# A nanobody against a Brassicaceae HSF-type DNA-binding domain protein

The target was an HSF-type DNA-binding domain-containing protein from Brassicaceae.

Target sequence: MLQFNSDLYGVLEDPSLESIISWSKSNKSFVIWDPKELIDRGILAQYCYQDLPMLFRFLRLHGFTKVKGSRHLEFGHKKYFARGHPELMEKLQLEVAEKIKKKA

Starting nanobody, numbered sequentially along the chain: QVQLVESGGGLVQAGDSLRLSCAASGLLSSFNSLGWFRQAPGREREFVASIFVSSGKTYGTDSVKGRFAISRDNAKNTMYLQMNSLKPEDTAVYYCAAMRLDDLGNTTPYWGQGTQVTVSS

Backbone model:
């Protein structure tokens, strides 16, 4: 199983993609610099994410929120998202799965 | 549950073409995307190409763009990888995959057993 949060983290760690999507200077958020190129080059296609609305829906589902005051498409997570801490992505996945279970 | 079986691999010379086929026991149209991956000895499995079932749009990794083309035939329930201008660096076991996306955004791949492609210089 390819987990959404771990896949996102892996994309952010790829230096060849820095002009399209990267960590912010805070290391606790990421920026989509070129959303058209992110999709058009098929960077997310190997993970079944066909378009930006689909990506944004899963970001929101996983508790990512747009950083207030940012002039960019910048997203962060208040608990489980920081550069250098890939282990947090598994905790984030467990929290989301628990939320869905409670709503059912 | 789906079973995937690749065919069409073999030993070829640099510059040659091959077409890989992937036959499925269940409807490929029931998946979100279909793809080809490859694994060379001592390396991790890497993405080669994919096709989205709903749109028909295709993607390929940079190293194969312009040389490889993924396609499918719904009537035959089969997907293909056309490989042109083969290079020794393309030597690998090639796996077809059918991929399902869940409500959490997680992807579950279903793999074939692989077919060997060897490109000699």
């Amino acid at each position: 199983m390819l987990q959404f949060n771990s896949d996102l983290y892996g994309v952010l760690e790829d230096p060849s993609l820095e002009s399209i999507i990267s960590w912010s200077k805070s290391n606790k958020s990421f920026v989509i610099w070129d959303p058209k190129e992110l999709i058009d080059r098929g960077i997310l296609a190997q993970y079944c994410y066909q378009d930006l609305p689909m990506l944004f829906r899963f970001l929101r589902l996983h508790g990512f929120t747009k950083v207030k005051g940012s002039r960019h498409l910048e997203f962060g997570h208040k608990k489980y998202f920081a550069r250098g801490h890939p282990e947090l992505m598994e905790k984030l996945q467990l929290e989301v799965a628990e939320k869905i279970k409670k709503k059912a | 549950q789906v079973q995937l079986v690749e065919s069409g691999g073999g030993l070829v010379q640099a510059g040659d073409s091959l077409r890989l086929s992937c036959a499925a026991s269940g409807l490929l149209s029931s998946f979100n995307s279909l793809g080809w991956f490859r694994q060379a000895p001592g390396r991790e499995r890497e993405f080669v190409a994919s096709i989205f079932v709903s749109s028909g749009k295709t993607y390929g990794t940079d190293s194969v763009k312009g040389r490889f083309a993924i396609s499918r035939d719904n009537a035959k329930n089969t997907m293909y990888l056309q490989m042109n201008s083969l290079k020794p660096e393309d030597t690998a076991v090639y796996y077809c995959a059918a991929m399902r996306l869940d409500d959490l955004g997680n992807t579950t791949p279903y793999w074939g057993q692989g077919t060997q492609v060897t490109v000699s210089s």

All structures and effects described here are computed predictions, and none rests on a binding measurement.

## The target's N-terminus and the region around Gly42

The first step, Tyr59→Phe in the binder's CDR2, was predicted to leave binding about the same. Tyrosine had packed against target Arg41, Gly42 and Ala45, and phenylalanine kept the latter two contacts, suggesting that the hydroxyl added little. The starting design remained the baseline.

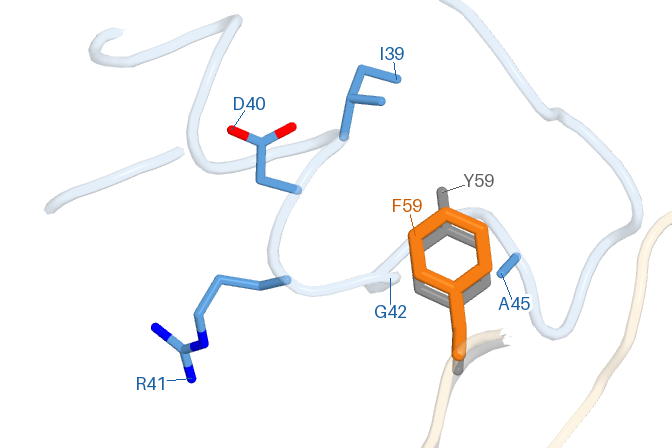
Tyr59→Phe beside target Arg41, Gly42 and Ala45, with the old side chain in gray, the new one in orange and the target's residues in blue. Only one of the repeated predictions is pictured each time, with dashes for its possible hydrogen bonds; some don't hold up in repeat predictions, and the text doesn't count them.

Thr107→Ser in CDR3 also made no appreciable difference to predicted binding. Serine preserved the packing and the backbone hydrogen bond with target Leu2 but lost threonine's hydrogen bond to the backbone of target Tyr47. Gains and losses elsewhere may have balanced out, and threonine stayed.

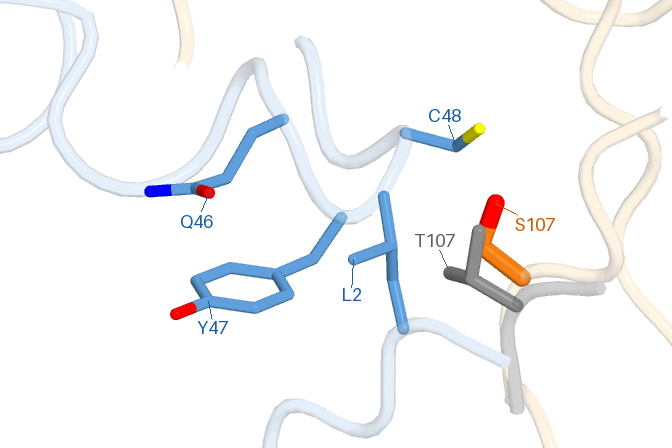
Thr107→Ser near target Leu2, Tyr47 and Cys48.

Asn106→Leu, one position earlier, was predicted to improve binding. Both side chains lay against target Met1 and Gln3, but leucine gave up a hydrogen bond to the backbone of target Phe4. A nonpolar group is cheaper to remove from water than an amide, which may have outweighed that loss. Leu106 entered the baseline.

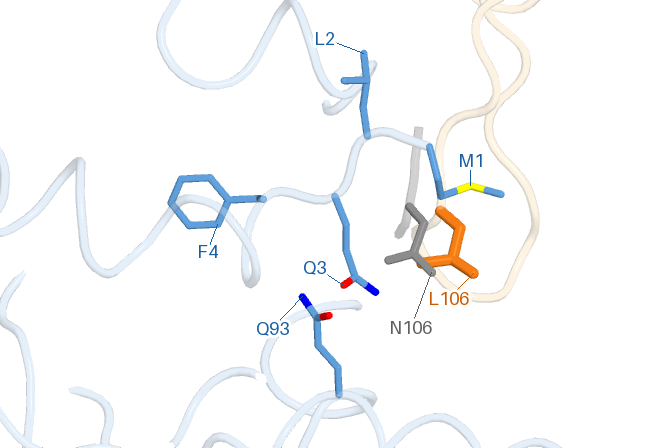
Asn106→Leu beside target Met1, Gln3 and Phe4.

With Pro109→Tyr in CDR3, binding was predicted to improve again. Proline had only packed on target Leu2, whereas tyrosine also hydrogen-bonded to the backbones of target Leu2 and Gln46, plausibly tying two separate stretches to one side chain. Nearby contacts shifted: binder Leu106 left target Met1 and reached Asn5, while binder Thr107 lost its backbone bond with target Leu2. The swap was carried forward.

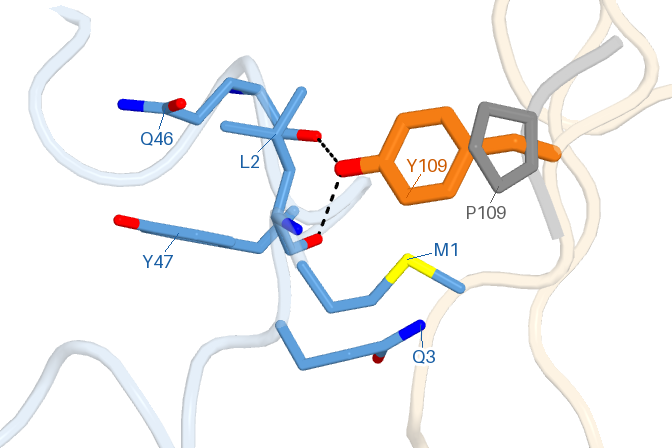
Pro109→Tyr near target Leu2, Gln46 and Tyr47.

## Around target Tyr49 and Gln50

Phe52→Ser in CDR2 left predicted binding essentially unchanged. The ring had covered target Ala45, Cys48, Tyr49 and Gln50, while serine made just a hydrogen bond to Gln50. Binder Ser33 also gained a bond to that glutamine, although binder Ser54 lost its own and binder Asp62 lost a salt bridge to target Arg41. The rearranged polar contacts may have compensated for the missing ring. Phe52 was retained.

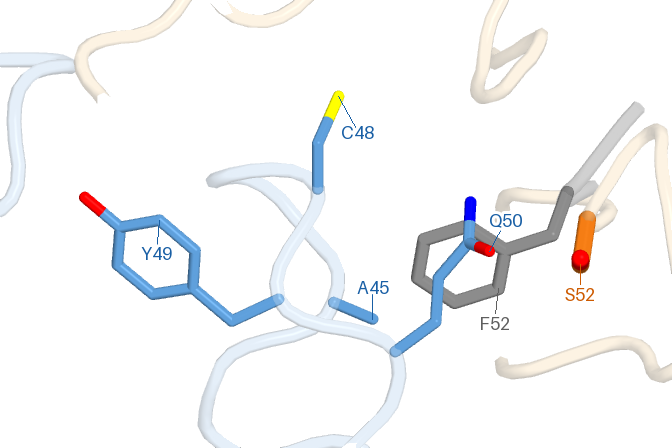
Phe52→Ser facing target Ala45, Cys48, Tyr49 and Gln50.

The next step combined Phe52→Val with Gly105→Ala in CDR3 and was predicted to impair binding severely. No reliable bound arrangement emerged. The pair removed the aromatic ring and added a methyl group where glycine's backbone had hydrogen-bonded to target Tyr49. Either swap could have been responsible, and both were discarded.

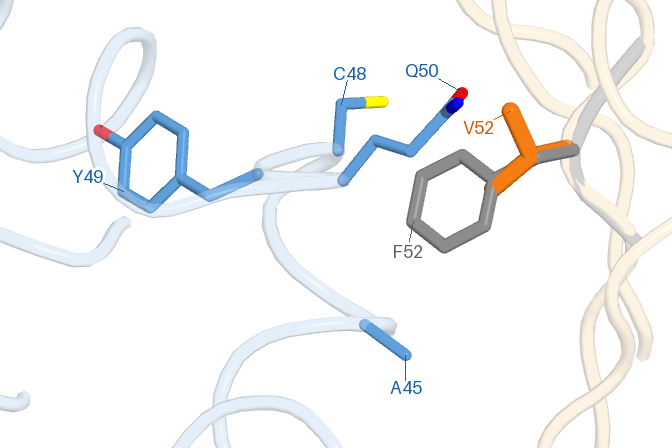
Phe52→Val near target Ala45, Cys48, Tyr49 and Gln50, with the variant laid onto the earlier design's pose.

Gly105→Ser, made alone, was predicted to impair binding greatly, and the complex could not be modelled with confidence. Glycine takes little room and adopts backbone angles that other residues find costly. Either property might have been needed to present the backbone to target Tyr49, and would also make alanine a poor substitute. Glycine stayed.

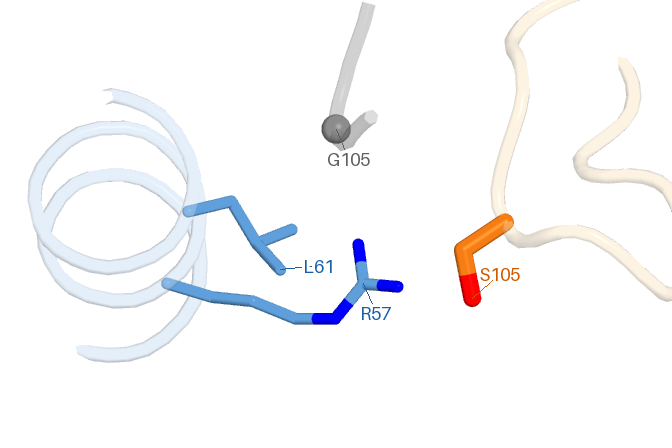
Gly105→Ser near target Arg57 and Leu61, with the variant superimposed on the earlier pose.

Pairing Phe52→Asp with Leu106→Ile was predicted to impair binding sharply. Of the ring's four partners, aspartate touched only target Gln50. Leucine had by now been nestled among target Gln3, Asn5, Phe58 and His62, but isoleucine met only Leu2. A charge beside a largely nonpolar patch and a side chain branched close to the backbone were both plausible liabilities. Their effects could not be separated, and neither was kept.

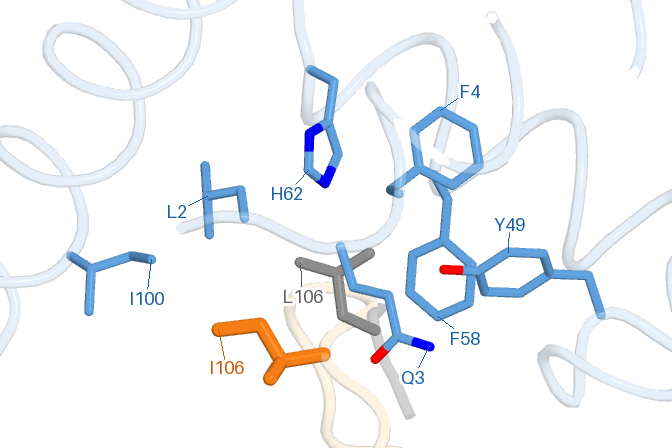
Leu106→Ile among target Leu2, Gln3, Phe58 and His62.

For Ser55→Asn in CDR2, the prediction was little change in binding. Serine had only grazed target Gln50, and the longer amide formed a hydrogen bond with it. Such a bond may gain little if it merely replaces bonds to water. The baseline kept Ser55.

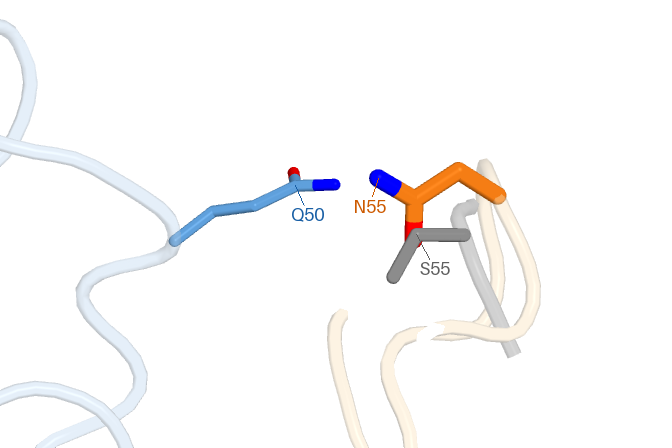
Ser55→Asn beside target Gln50.

Gly105→Thr together with Leu106→Lys was predicted to impair binding heavily, leaving no dependable model of the complex. Threonine put a branched side chain at the glycine that had bonded to target Tyr49, and lysine brought a charge to the site beside target Phe58. Given the serine result, losing glycine might have been enough, so lysine's own effect remained unknown. The pair was dropped.

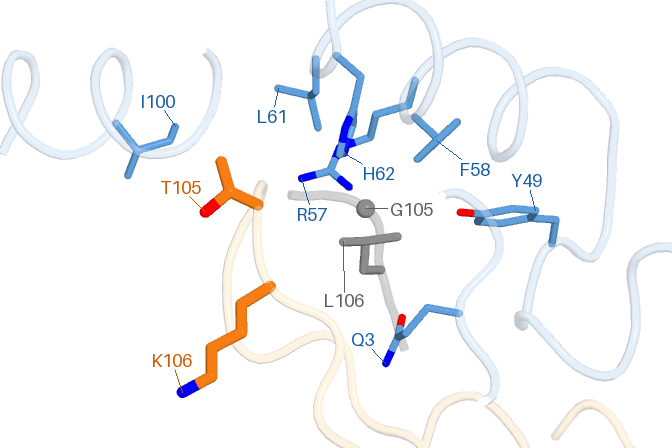
Gly105→Thr and Leu106→Lys near target Tyr49, Phe58 and His62, with the variant placed on the earlier pose.

## CDR3 beside target Tyr47

Thr107→Leu was predicted to impair binding markedly. In the baseline, threonine hydrogen-bonded through its backbone to target Gln3 and also bonded to the backbone of target Tyr47. The leucine variant had no convincing bound position and was set aside. Since serine had earlier lost the Tyr47 bond with little consequence, added bulk seemed a likelier cause than that bond alone.

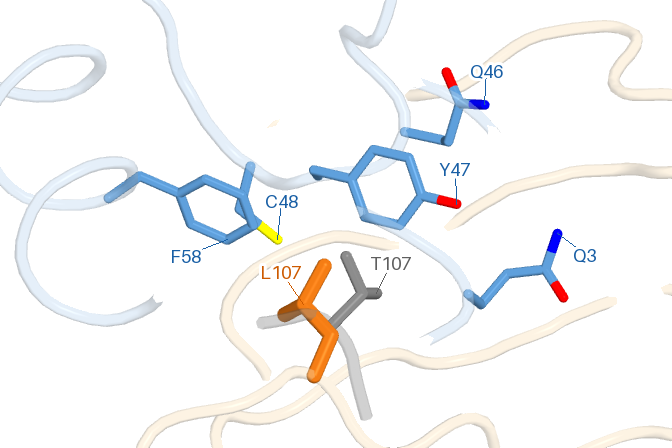
Thr107→Leu near target Gln3, Tyr47 and Cys48.

A large impairment of binding was also predicted for Arg100→Leu with Thr107→Phe, both in CDR3. Arginine had only brushed target Cys48, while threonine had bonded to target Gln3 and Tyr47. The variant could not be placed reliably and was not kept. Crowding by phenylalanine would fit the preceding step, but a contribution from position 100 could not be excluded.

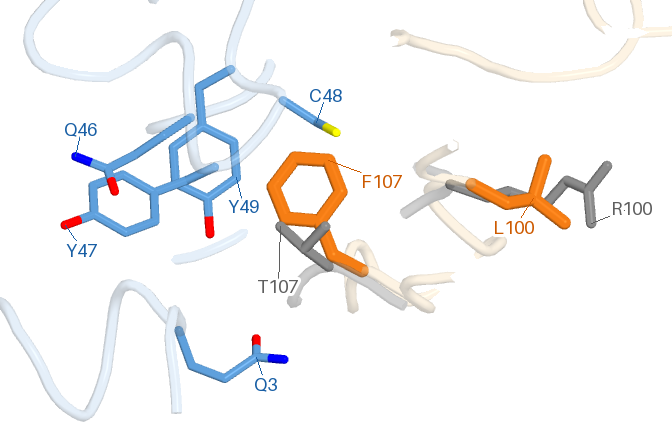
Thr107→Phe and Arg100→Leu near target Gln3, Tyr47 and Cys48, with the variant overlaid on the earlier pose.

Thr107→Met was likewise predicted to impair binding greatly, with no trustworthy complex to inspect. Even a flexible, unbranched side chain apparently could not replace threonine beside target Gln3 and Tyr47. This supported a need for a small, perhaps polar residue, and Thr107 remained.

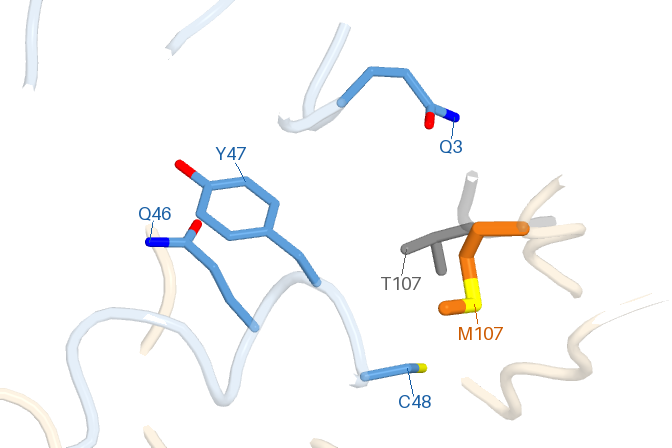
Thr107→Met near target Gln3, Gln46 and Tyr47, with the variant laid onto the earlier pose.

## Across the three CDR loops

Asn32→Val in CDR1, combined with Asp102→Asn in CDR3, was predicted to improve binding. Asn32 had scarcely reached target Cys48, whereas valine packed on both Cys48 and Met54, a sulfur-containing patch suited to a nonpolar partner. Asp102 had only skimmed target Arg57, but asparagine's backbone hydrogen-bonded to it. Binder Leu101 also regained contact with target Met54, while the salt bridge from binder Asp62 to target Arg41 disappeared. Neither swap could be credited alone, and both joined the baseline.

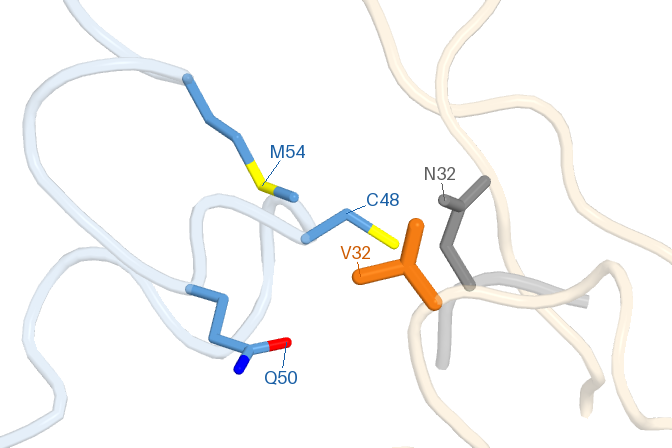
Asn32→Val beside target Cys48, Gln50 and Met54.

Tyr59→Glu was predicted to impair binding severely. Tyrosine had rested on target Asp40, Arg41, Gly42 and Ala45, and with glutamate no credible complex was found. Because phenylalanine had been tolerated, the likely causes were loss of the flat ring or a negative charge near target Asp40. Tyr59 stayed.

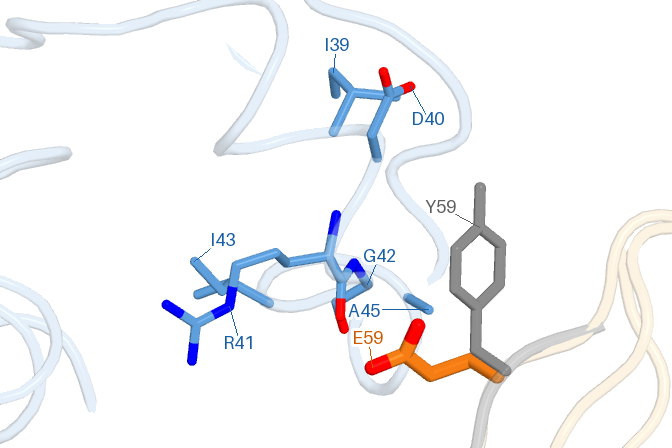
Tyr59→Glu near target Asp40, Arg41, Gly42 and Ala45, with the variant superimposed on the earlier pose.

For Asn102→Trp, the prediction was a steep impairment of binding, with the binder's placement left uncertain. Asparagine had bonded to target Arg57 through its backbone, which tryptophan could in principle also do, so the contacts did not explain the result. The bulky ring may have disturbed the shape of CDR3. Asparagine was retained.

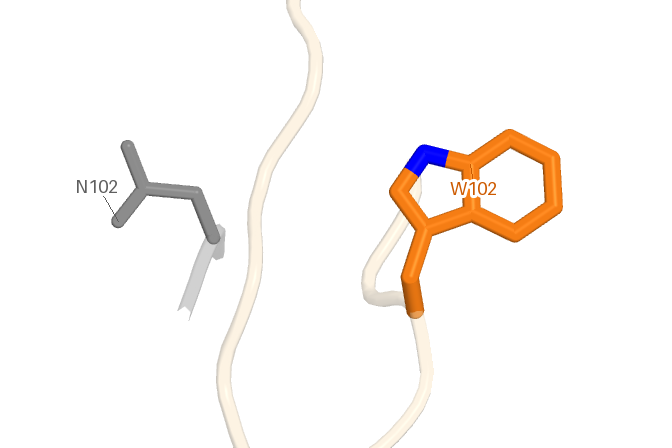
Asn102→Trp, with the variant laid onto the earlier pose and no target residue close enough to be drawn.

Phe52→Val with Leu106→Pro was predicted to impair binding drastically and gave no reliable complex. The pair replaced the ring covering target Ala45 and Cys48 to Gln50, as well as the leucine packed against target Phe58 and His62. Proline also restricts the backbone, here directly after binder Gly105. Neither swap was examined alone, so the cause stayed unresolved, and the baseline was unchanged.

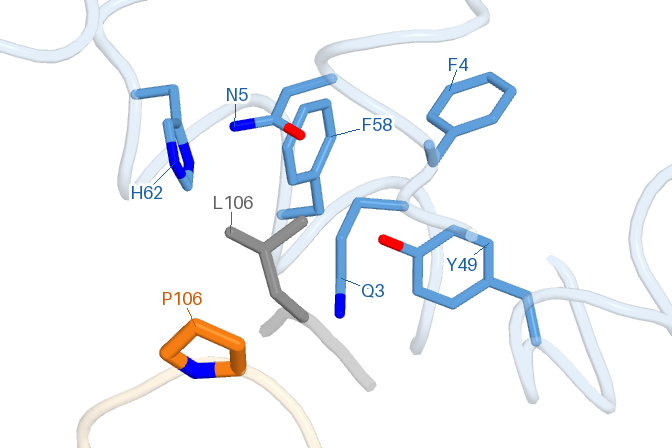
Leu106→Pro among target Gln3, Asn5, Phe58 and His62, with the variant placed on the earlier pose.

## The complex as a whole

The best design carried Asn32→Val, Asp102→Asn, Asn106→Leu and Pro109→Tyr. It was predicted to bind far better than the starting nanobody, and its interface was modelled with confidence.

Final sequence: QVQLVESGGGLVQAGDSLRLSCAASGLLSSFVSLGWFRQAPGREREFVASIFVSSGKTYGTDSVKGRFAISRDNAKNTMYLQMNSLKPEDTAVYYCAAMRLNDLGLTTYYWGQGTQVTVSS

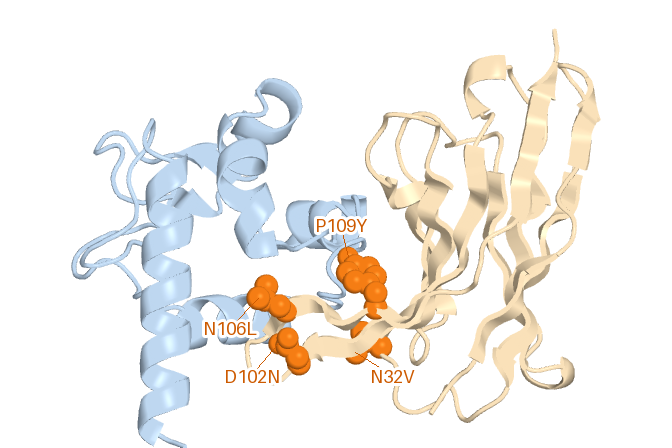
The whole final complex, with the target in pale blue, the binder in pale orange and the side chains that differ from the start as orange spheres.

## What this target wants from a binder

The predictions favored an interface carried mainly by CDR3. They supported leucine at binder position 106, against target Gln3, Asn5, Phe58 and His62, and tyrosine at 109, linking the backbones of target Leu2 and Gln46. Between these nonpolar and aromatic anchors, position 107 suited a small residue with a hydroxyl, and position 105 appeared to need glycine. Binder Val32 and Asn102 were favored as a pair, with valine joining binder Leu101 on target Cys48 and Met54, and the asparagine backbone meeting target Arg57.

In CDR2, the predictions favored an aromatic ring at position 59, over target Gly42 and Ala45. Position 52 accepted either phenylalanine or serine, and an extra hydrogen bond from position 55 to target Gln50 brought no clear gain.

The changes to avoid, on these predictions, were a side chain at 105, large nonpolar residues at 107, tryptophan at 102 and glutamate at 59. Valine or aspartate at 52, leucine at 100, and isoleucine, lysine or proline at 106 appeared only in unfavorable pairs, which made them suspect without establishing their individual effects.